The target is a HEAT repeat domain-containing protein from Archaea.

Target sequence: MNKADAKNLLLEEMEEAFYRKDVEYFKALLKHEDFDIRARAVCILVEIAEGEDAVEPICDVLLNDPNALVRHEAAFSLGQMGYAKAVDALISAMLKDDSPFVRHEAAIALGVIGSESARRALIQALNDESKEVRESAEIALVNLDYLAYSRQKGSSSVNSRFARLTGG

Starting minibinder sequence: MSLKETIRGDRYYLSVLSFVKWGYEHGQPVEEEVIEFVKEMGEDPEDYSEEVRELLYEVLELIER

Predicted complex (target, then binder):
Amino acid sequence: MNKADAKNLLLEEMEEAFYRKDVEYFKALLKHEDFDIRARAVCILVEIAEGEDAVEPICDVLLNDPNALVRHEAAFSLGQMGYAKAVDALISAMLKDDSPFVRHEAAIALGVIGSESARRALIQALNDESKEVRESAEIALVNLDYLAYSRQKGSSSVNSRFARLTGG
Amino acid sequence: MSLKETIRGDRYYLSVLSFVKWGYEHGQPVEEEVIEFVKEMGEDPEDYSEEVRELLYEVLELIER
């Protein structure tokens, strides 16, 4: 079996595991040697994990994966999942990641989650060398302001709206 | 045999290609393993959707510059 056939068999196995919603299978793939398998596993966990089950493993990917594309997908996925548990890891990535793609995506994710605990770090990101990071931090801060105002009025739908507007 | 699209298959291919495009357009380093992955996609472009192929060809052109 050549490399292309072996890769196709793995991807077919992943599709079957996806339909079974086998979260533990995909958590294990976060350690795979191939970056594309790790990135795909992150994306899939967003779709199939229940509650906060995948949040910590994806935070570990965000902080430690050697590949910036994989870290970027982790930041995006944590924003889509929307749990406050990810806020500290996202703040660290936004302020410290070498890649502006990761930093800007982490800023977006913090805005989607909407935790007030990220406000001070988002203000720091307004001074980032990357225009994309500064703009993402501005949008996230506006969203935090909107969420704070909306909580006084009892609105709860902001995460869905923000996720649709910002994309991946 | 080409993979059929998973529920999110196009999403991750588009993410990889967009990441590489942005790296080249902003002068940011792209890891060689990611560049090699994109070049490998280019060997069998018929395995991918029209949207993925359009972006793939654009990114391959950037890599070749």

All structures and binding outcomes here are computed predictions rather than measurements.

## Y13F and F19A

Does the Y13F/F19A mutant improve on the starting binder, the first template? No, it is predicted to be a regression. F13 leans on target R40, which the tyrosine only grazed. A19 stays against target L69 and F101 but no longer reaches A68. Losing the large ring probably leaves this hydrophobic patch underfilled, though the two mutations are not tested separately.

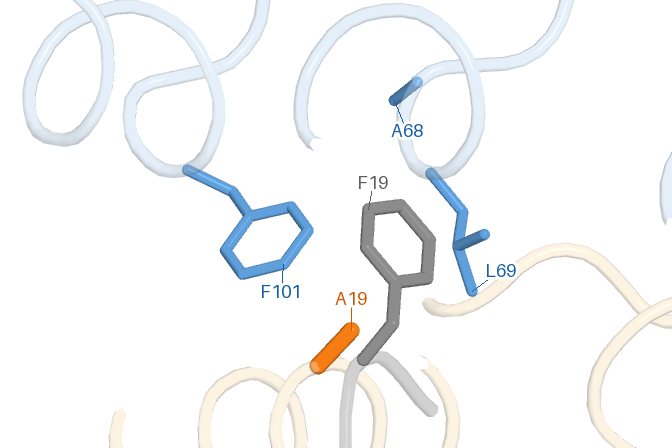
F19A beside target A68, L69 and F101, with the old side chain gray, the new one orange and target residues blue. Here and below, any dashes link polar atoms that lie close in one sampled model; the text counts only contacts that most of the models share.

## S2T and L3F

How does S2T/L3F stack up against the template? Its predicted binding comes out ahead. Neither original residue touches the target steadily. T2 now brushes target F18 and Y19, while F3 nestles among target M14, E15, F18 and Y19, its backbone hydrogen-bonding to that tyrosine. Nearby, binder I7 gains packing against target R40. An aromatic ring covering an unused, largely nonpolar patch is the likelier source of the gain. Both mutations enter the template.

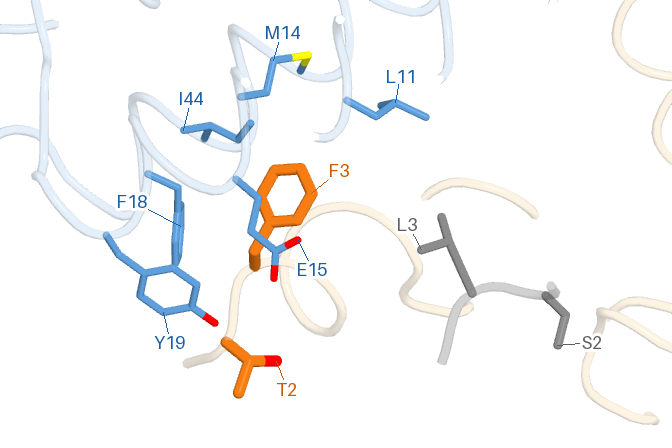
L3F and S2T near target M14, E15, F18 and Y19, with the old binder laid onto the new pose.

## F19Y and V34F

Is F19Y/V34F predicted to be the better binder? No, it is predicted to be far worse. Binder Y19 keeps target A68 and F101 but loses L69, while F34 touches target F35 and L69 as valine did. Binder E31 loses both its contact with target N67 and its hydrogen bond to the A68 backbone. The bulkier F34 may crowd this region, but the pair does not isolate a cause.

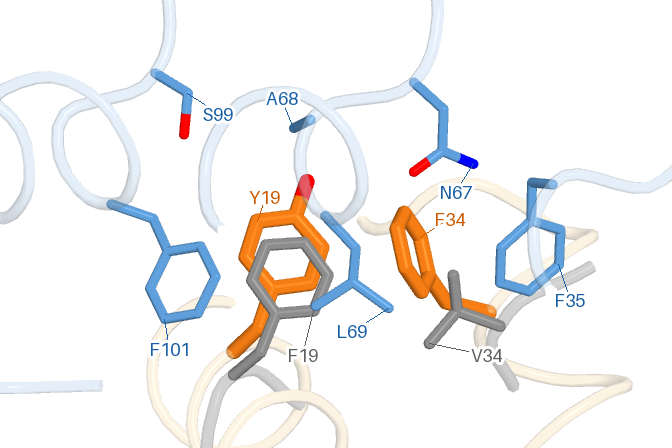
F19Y and V34F with target F35, N67, A68, L69 and F101.

## I7Q and Q28M

Is I7Q/Q28M better, worse or a tie? Worse, by prediction. Q7 still lies against target R40 and I44, but a side-chain hydrogen bond to R40 replaces the backbone one. M28 rests on target P100 just as glutamine did. A flexible, polar residue may suit the surface beside target I44 less well than compact isoleucine.

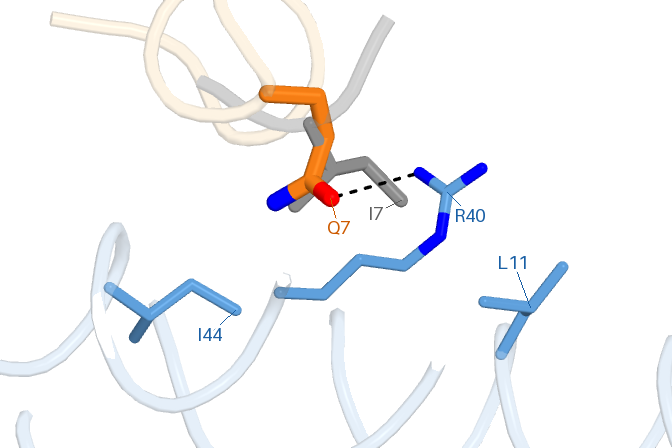
I7Q beside target L11, R40 and I44.

## F3L and V34T

How would F3L/V34T change the binder's engagement with the target? It is expected to weaken it. L3 retains target E15 and F18 but gives up M14 and Y19, including the backbone hydrogen bond. T34 trades contact with target L69 for a hydrogen bond to N67. Binder R11 also leaves target F76. Both mutations give up nonpolar contact, which plausibly outweighs the new bond.

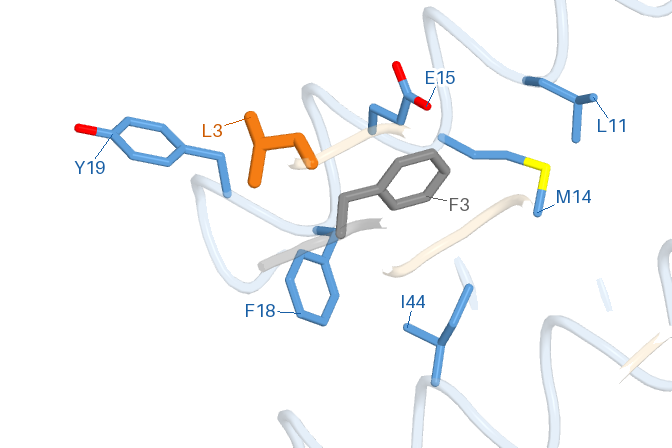
F3L among target M14, E15, F18 and Y19.

## T6W and V34N

Does T6W/V34N represent an improvement? No, the prediction is a regression. W6 keeps target I44 and reaches C43, but loses F18. N34, like threonine before it, bonds to target N67 and lets go of L69. Binder M1 and I7 lose target E47 and I44, respectively. Tryptophan may be too large to settle here without disturbing its neighbors, although N34 could share the blame.

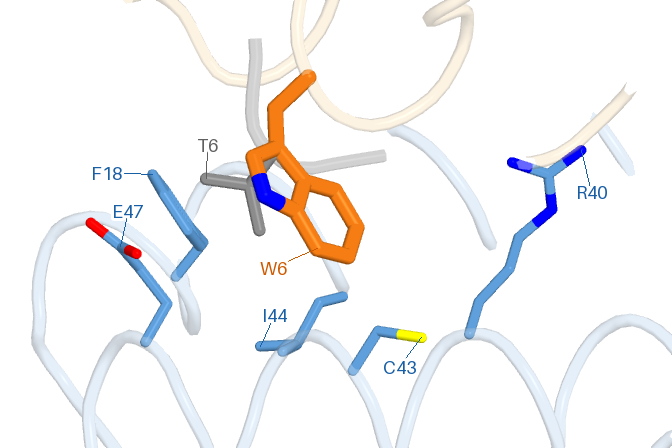
W6 replacing T6 near target F18, C43, I44 and E47.

## W22F and F37Y

Where does W22F/F37Y stand against the template? It is ahead in predicted binding. F22 covers target P100, F101 and E132, as tryptophan did. Y37 keeps the ring's contacts with target F35 and D36 and adds hydrogen bonds to D36 and R40. A hydroxyl reaching charged partners without sacrificing packing is an appealing explanation, but the smaller ring at 22 may also contribute. Both mutations are carried forward.

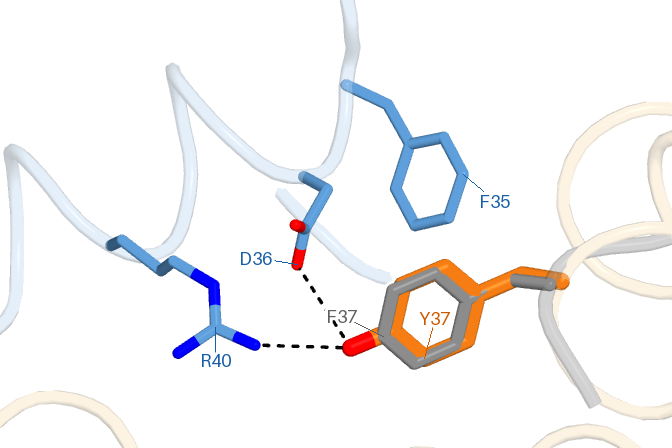
F37Y beside target F35, D36 and R40.

## F22R and E31R

Should F22R/E31R bind better than the template? No, it is predicted to bind worse. R22 hydrogen-bonds to target H72 and keeps F101, but loses P100 and E132. R31 stays beside target N67 and bonds to the backbone of P66 instead of A68. Farther away, binder S15 loses its bond to target E73, and binder R11 its contact with target F76. The new polar links apparently fail to repay these losses.

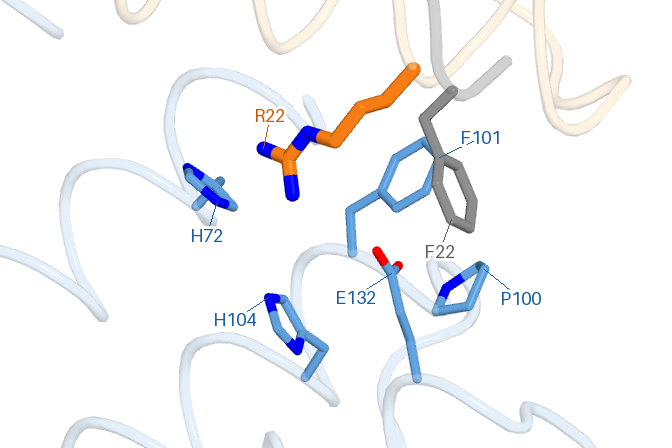
F22R near target H72, P100, F101 and E132.

## I7L and F22W

Does I7L/F22W count as better, worse or level? The prediction is much worse. L7 still touches target R40 and I44, but the backbone hydrogen bond to R40 disappears. The restored W22 meets target P100 and E132 while missing F101. Binder M1 also loses a backbone bond to target E47. Since leucine and isoleucine are the same size, shape may matter at 7, though tryptophan's share of the drop is unknown.

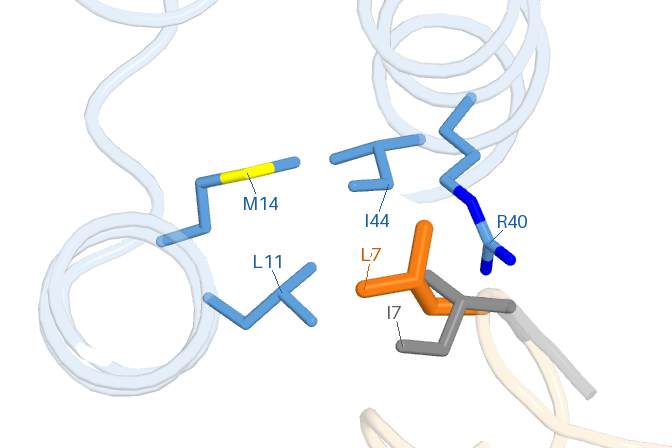
I7L beside target L11, M14, R40 and I44.

## T6I and F19Y

What would T6I/F19Y do to engagement with the target? It is predicted to strengthen it. I6 keeps target F18 and exchanges I44 for C43 and E47, while binder F3 picks up I44. Binder Y19 holds the same target residues as phenylalanine: A68, L69 and F101. A more hydrophobic residue of moderate size at 6 probably fills its site better. Tyrosine's success in this pairing also suggests that V34F drove the earlier F19Y/V34F loss. Both mutations join the template.

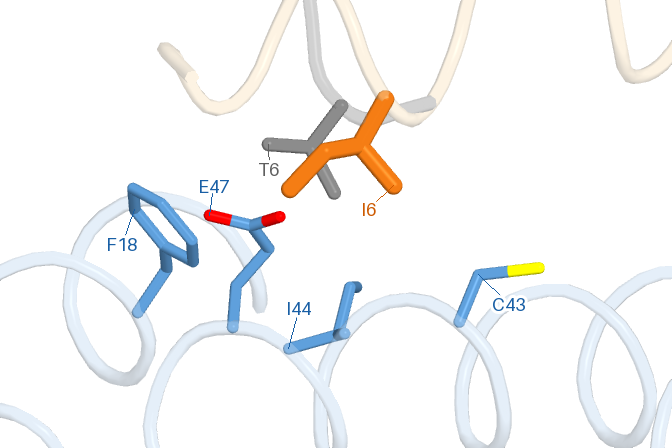
T6I near target F18, C43, I44 and E47.

## I7E and Y37D

Is I7E/Y37D an improvement? No, it is a large predicted regression. E7 keeps the backbone bond to target R40 and swaps packing for a salt bridge with it. D37 has no lasting contact, forfeiting tyrosine's packing on target F35 and D36 and its bonds to D36 and R40. Aspartate is short and may be repelled by target D36, and the salt bridge seems too little compensation.

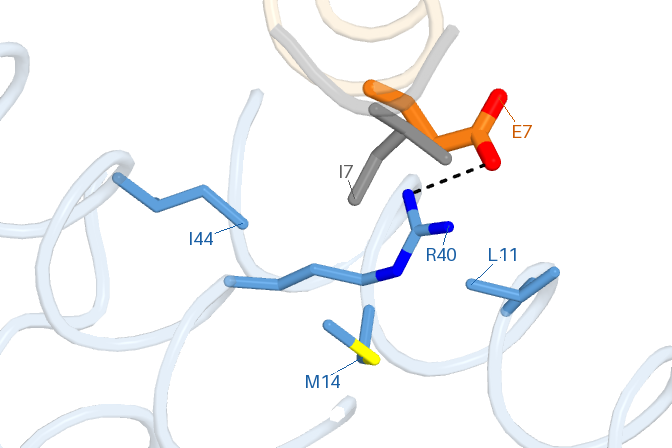
I7E with target L11, M14, R40 and I44.

## R11Q and E33D

How does R11Q/E33D compare with the template? It falls behind in predicted binding. Binder R11 forms a salt bridge with target E73 and lies against F76, whereas neutral Q11 does neither. D33 keeps target F35 but loses the hydrogen bond to N67, presumably because it is shorter. Either loss could account for the decline.

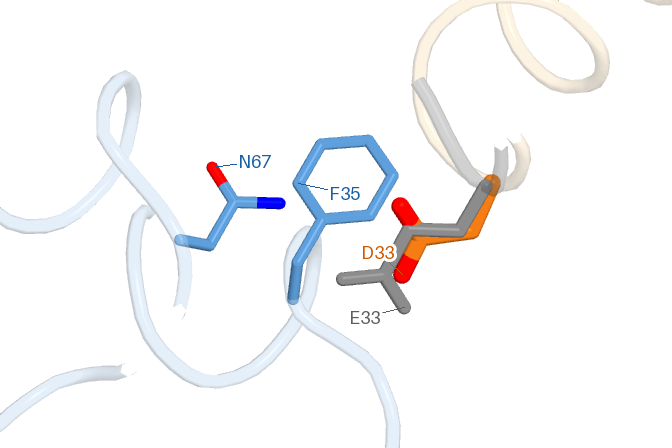
E33D beside target F35 and N67.

## Q28E and I35V

Is Q28E/I35V predicted to be the better binder? No, it is predicted to be comparable. E28 touches target P100 as glutamine does, and binder position 35 has no regular target contact with either side chain. The interface appears indifferent to these changes, and the template stays as it is.

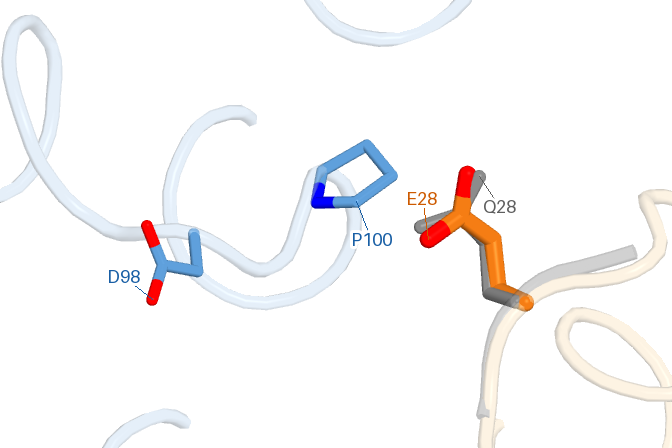
Q28E near target D98 and P100.

## I7V and R65Q

Is I7V/R65Q a gain, a loss or a tie? It is roughly a tie in predicted binding. V7 preserves the backbone bond and packing with target R40 and also touches I44. Binder position 65 stays clear of the interface. Valine, like isoleucine, is nonpolar and branches next to the backbone, which may be why it is tolerated. The template keeps I7 and R65.

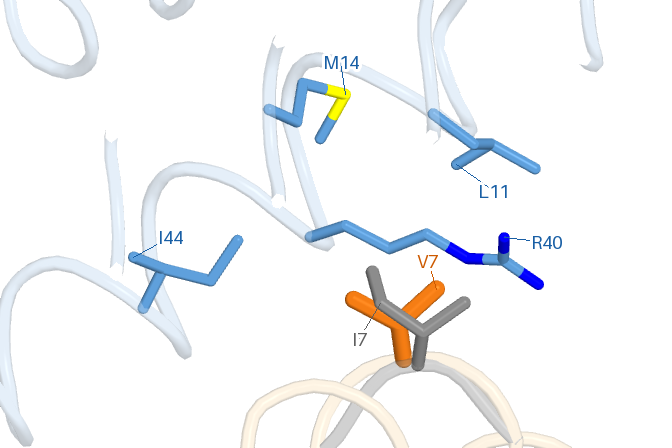
I7V near target L11, M14, R40 and I44.

## R11Q and E33L

How would R11Q/E33L affect engagement? It is expected to weaken it greatly. The complex cannot be modelled with confidence, so the new contacts are unknown. Glutamine cannot form arginine's salt bridge with target E73, and leucine cannot supply glutamate's hydrogen bond to target N67. Because R11Q/E33D suffers less, a polar or acidic residue at 33 seems preferable to leucine.

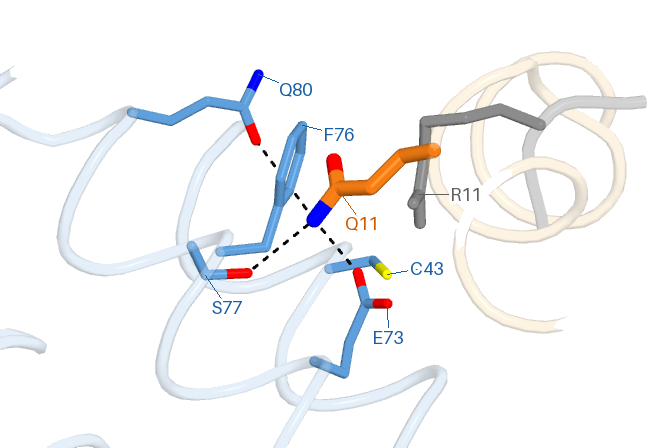
R11Q near target E73, F76, S77 and Q80.

## H26R and Q28E

Does H26R/Q28E improve binding? No, it is predicted to be about the same. R26 turns histidine's hydrogen bond with target E132 into a salt bridge, and E28 remains against target P100. A charge pair at the rim may gain little because water competes for both partners. Neither mutation is kept.

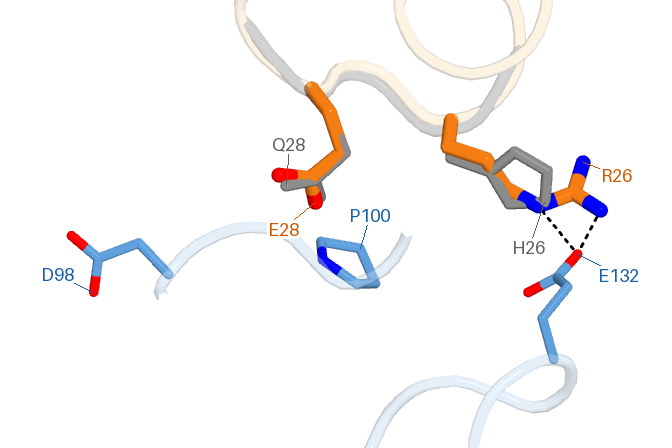
Q28E and H26R with target D98, P100 and E132.

## What this target wants

The best design carries S2T, L3F, T6I, F19Y, W22F and F37Y. It is predicted to bind far better than the starting binder, with a confidently modelled interface.

Final sequence: MTFKEIIRGDRYYLSVLSYVKFGYEHGQPVEEEVIEYVKEMGEDPEDYSEEVRELLYEVLELIER

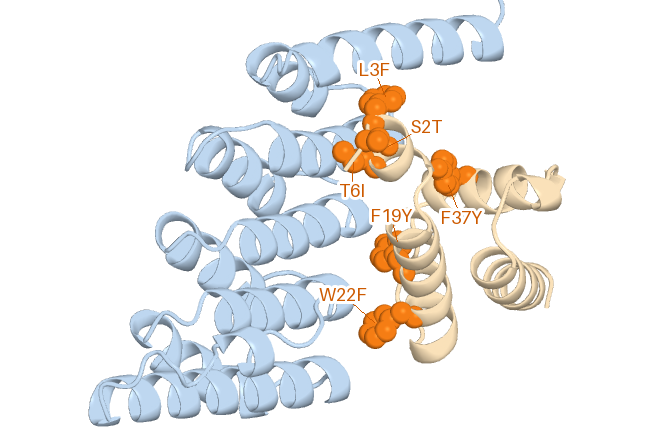
The whole final complex, with the target pale blue, the binder pale orange and side chains that differ from the start as orange spheres.

Since mutations come in pairs, preferences at single positions are inferences. On the binder's first helix, the predictions favor an aromatic ring at 3 for target M14, F18 and Y19, a medium-sized hydrophobic residue at 6 for target F18 and C43, and isoleucine or valine at 7 against target R40.

On the second helix, they favor arginine at 11 for target E73 and F76, an aromatic residue at 19 over target A68, L69 and F101, and phenylalanine at 22 beside target P100 and F101. Binder Y12 and S15, never varied, hydrogen-bond to target D36 and E73, respectively.

On the third helix and the loop before it, they favor glutamates at 31 and 33 around target N67, valine at 34 against target F35, and tyrosine at 37 to reach target D36 and R40. Binder positions 26, 28, 35 and 65 tolerate modest changes.

The predictions argue against extra bulk at 6 or 34, smaller side chains at 3 or 19, leucine at 7 or 33, and removing the charge at 11. They also discourage trading well-fitted nonpolar contact for a new hydrogen bond or salt bridge.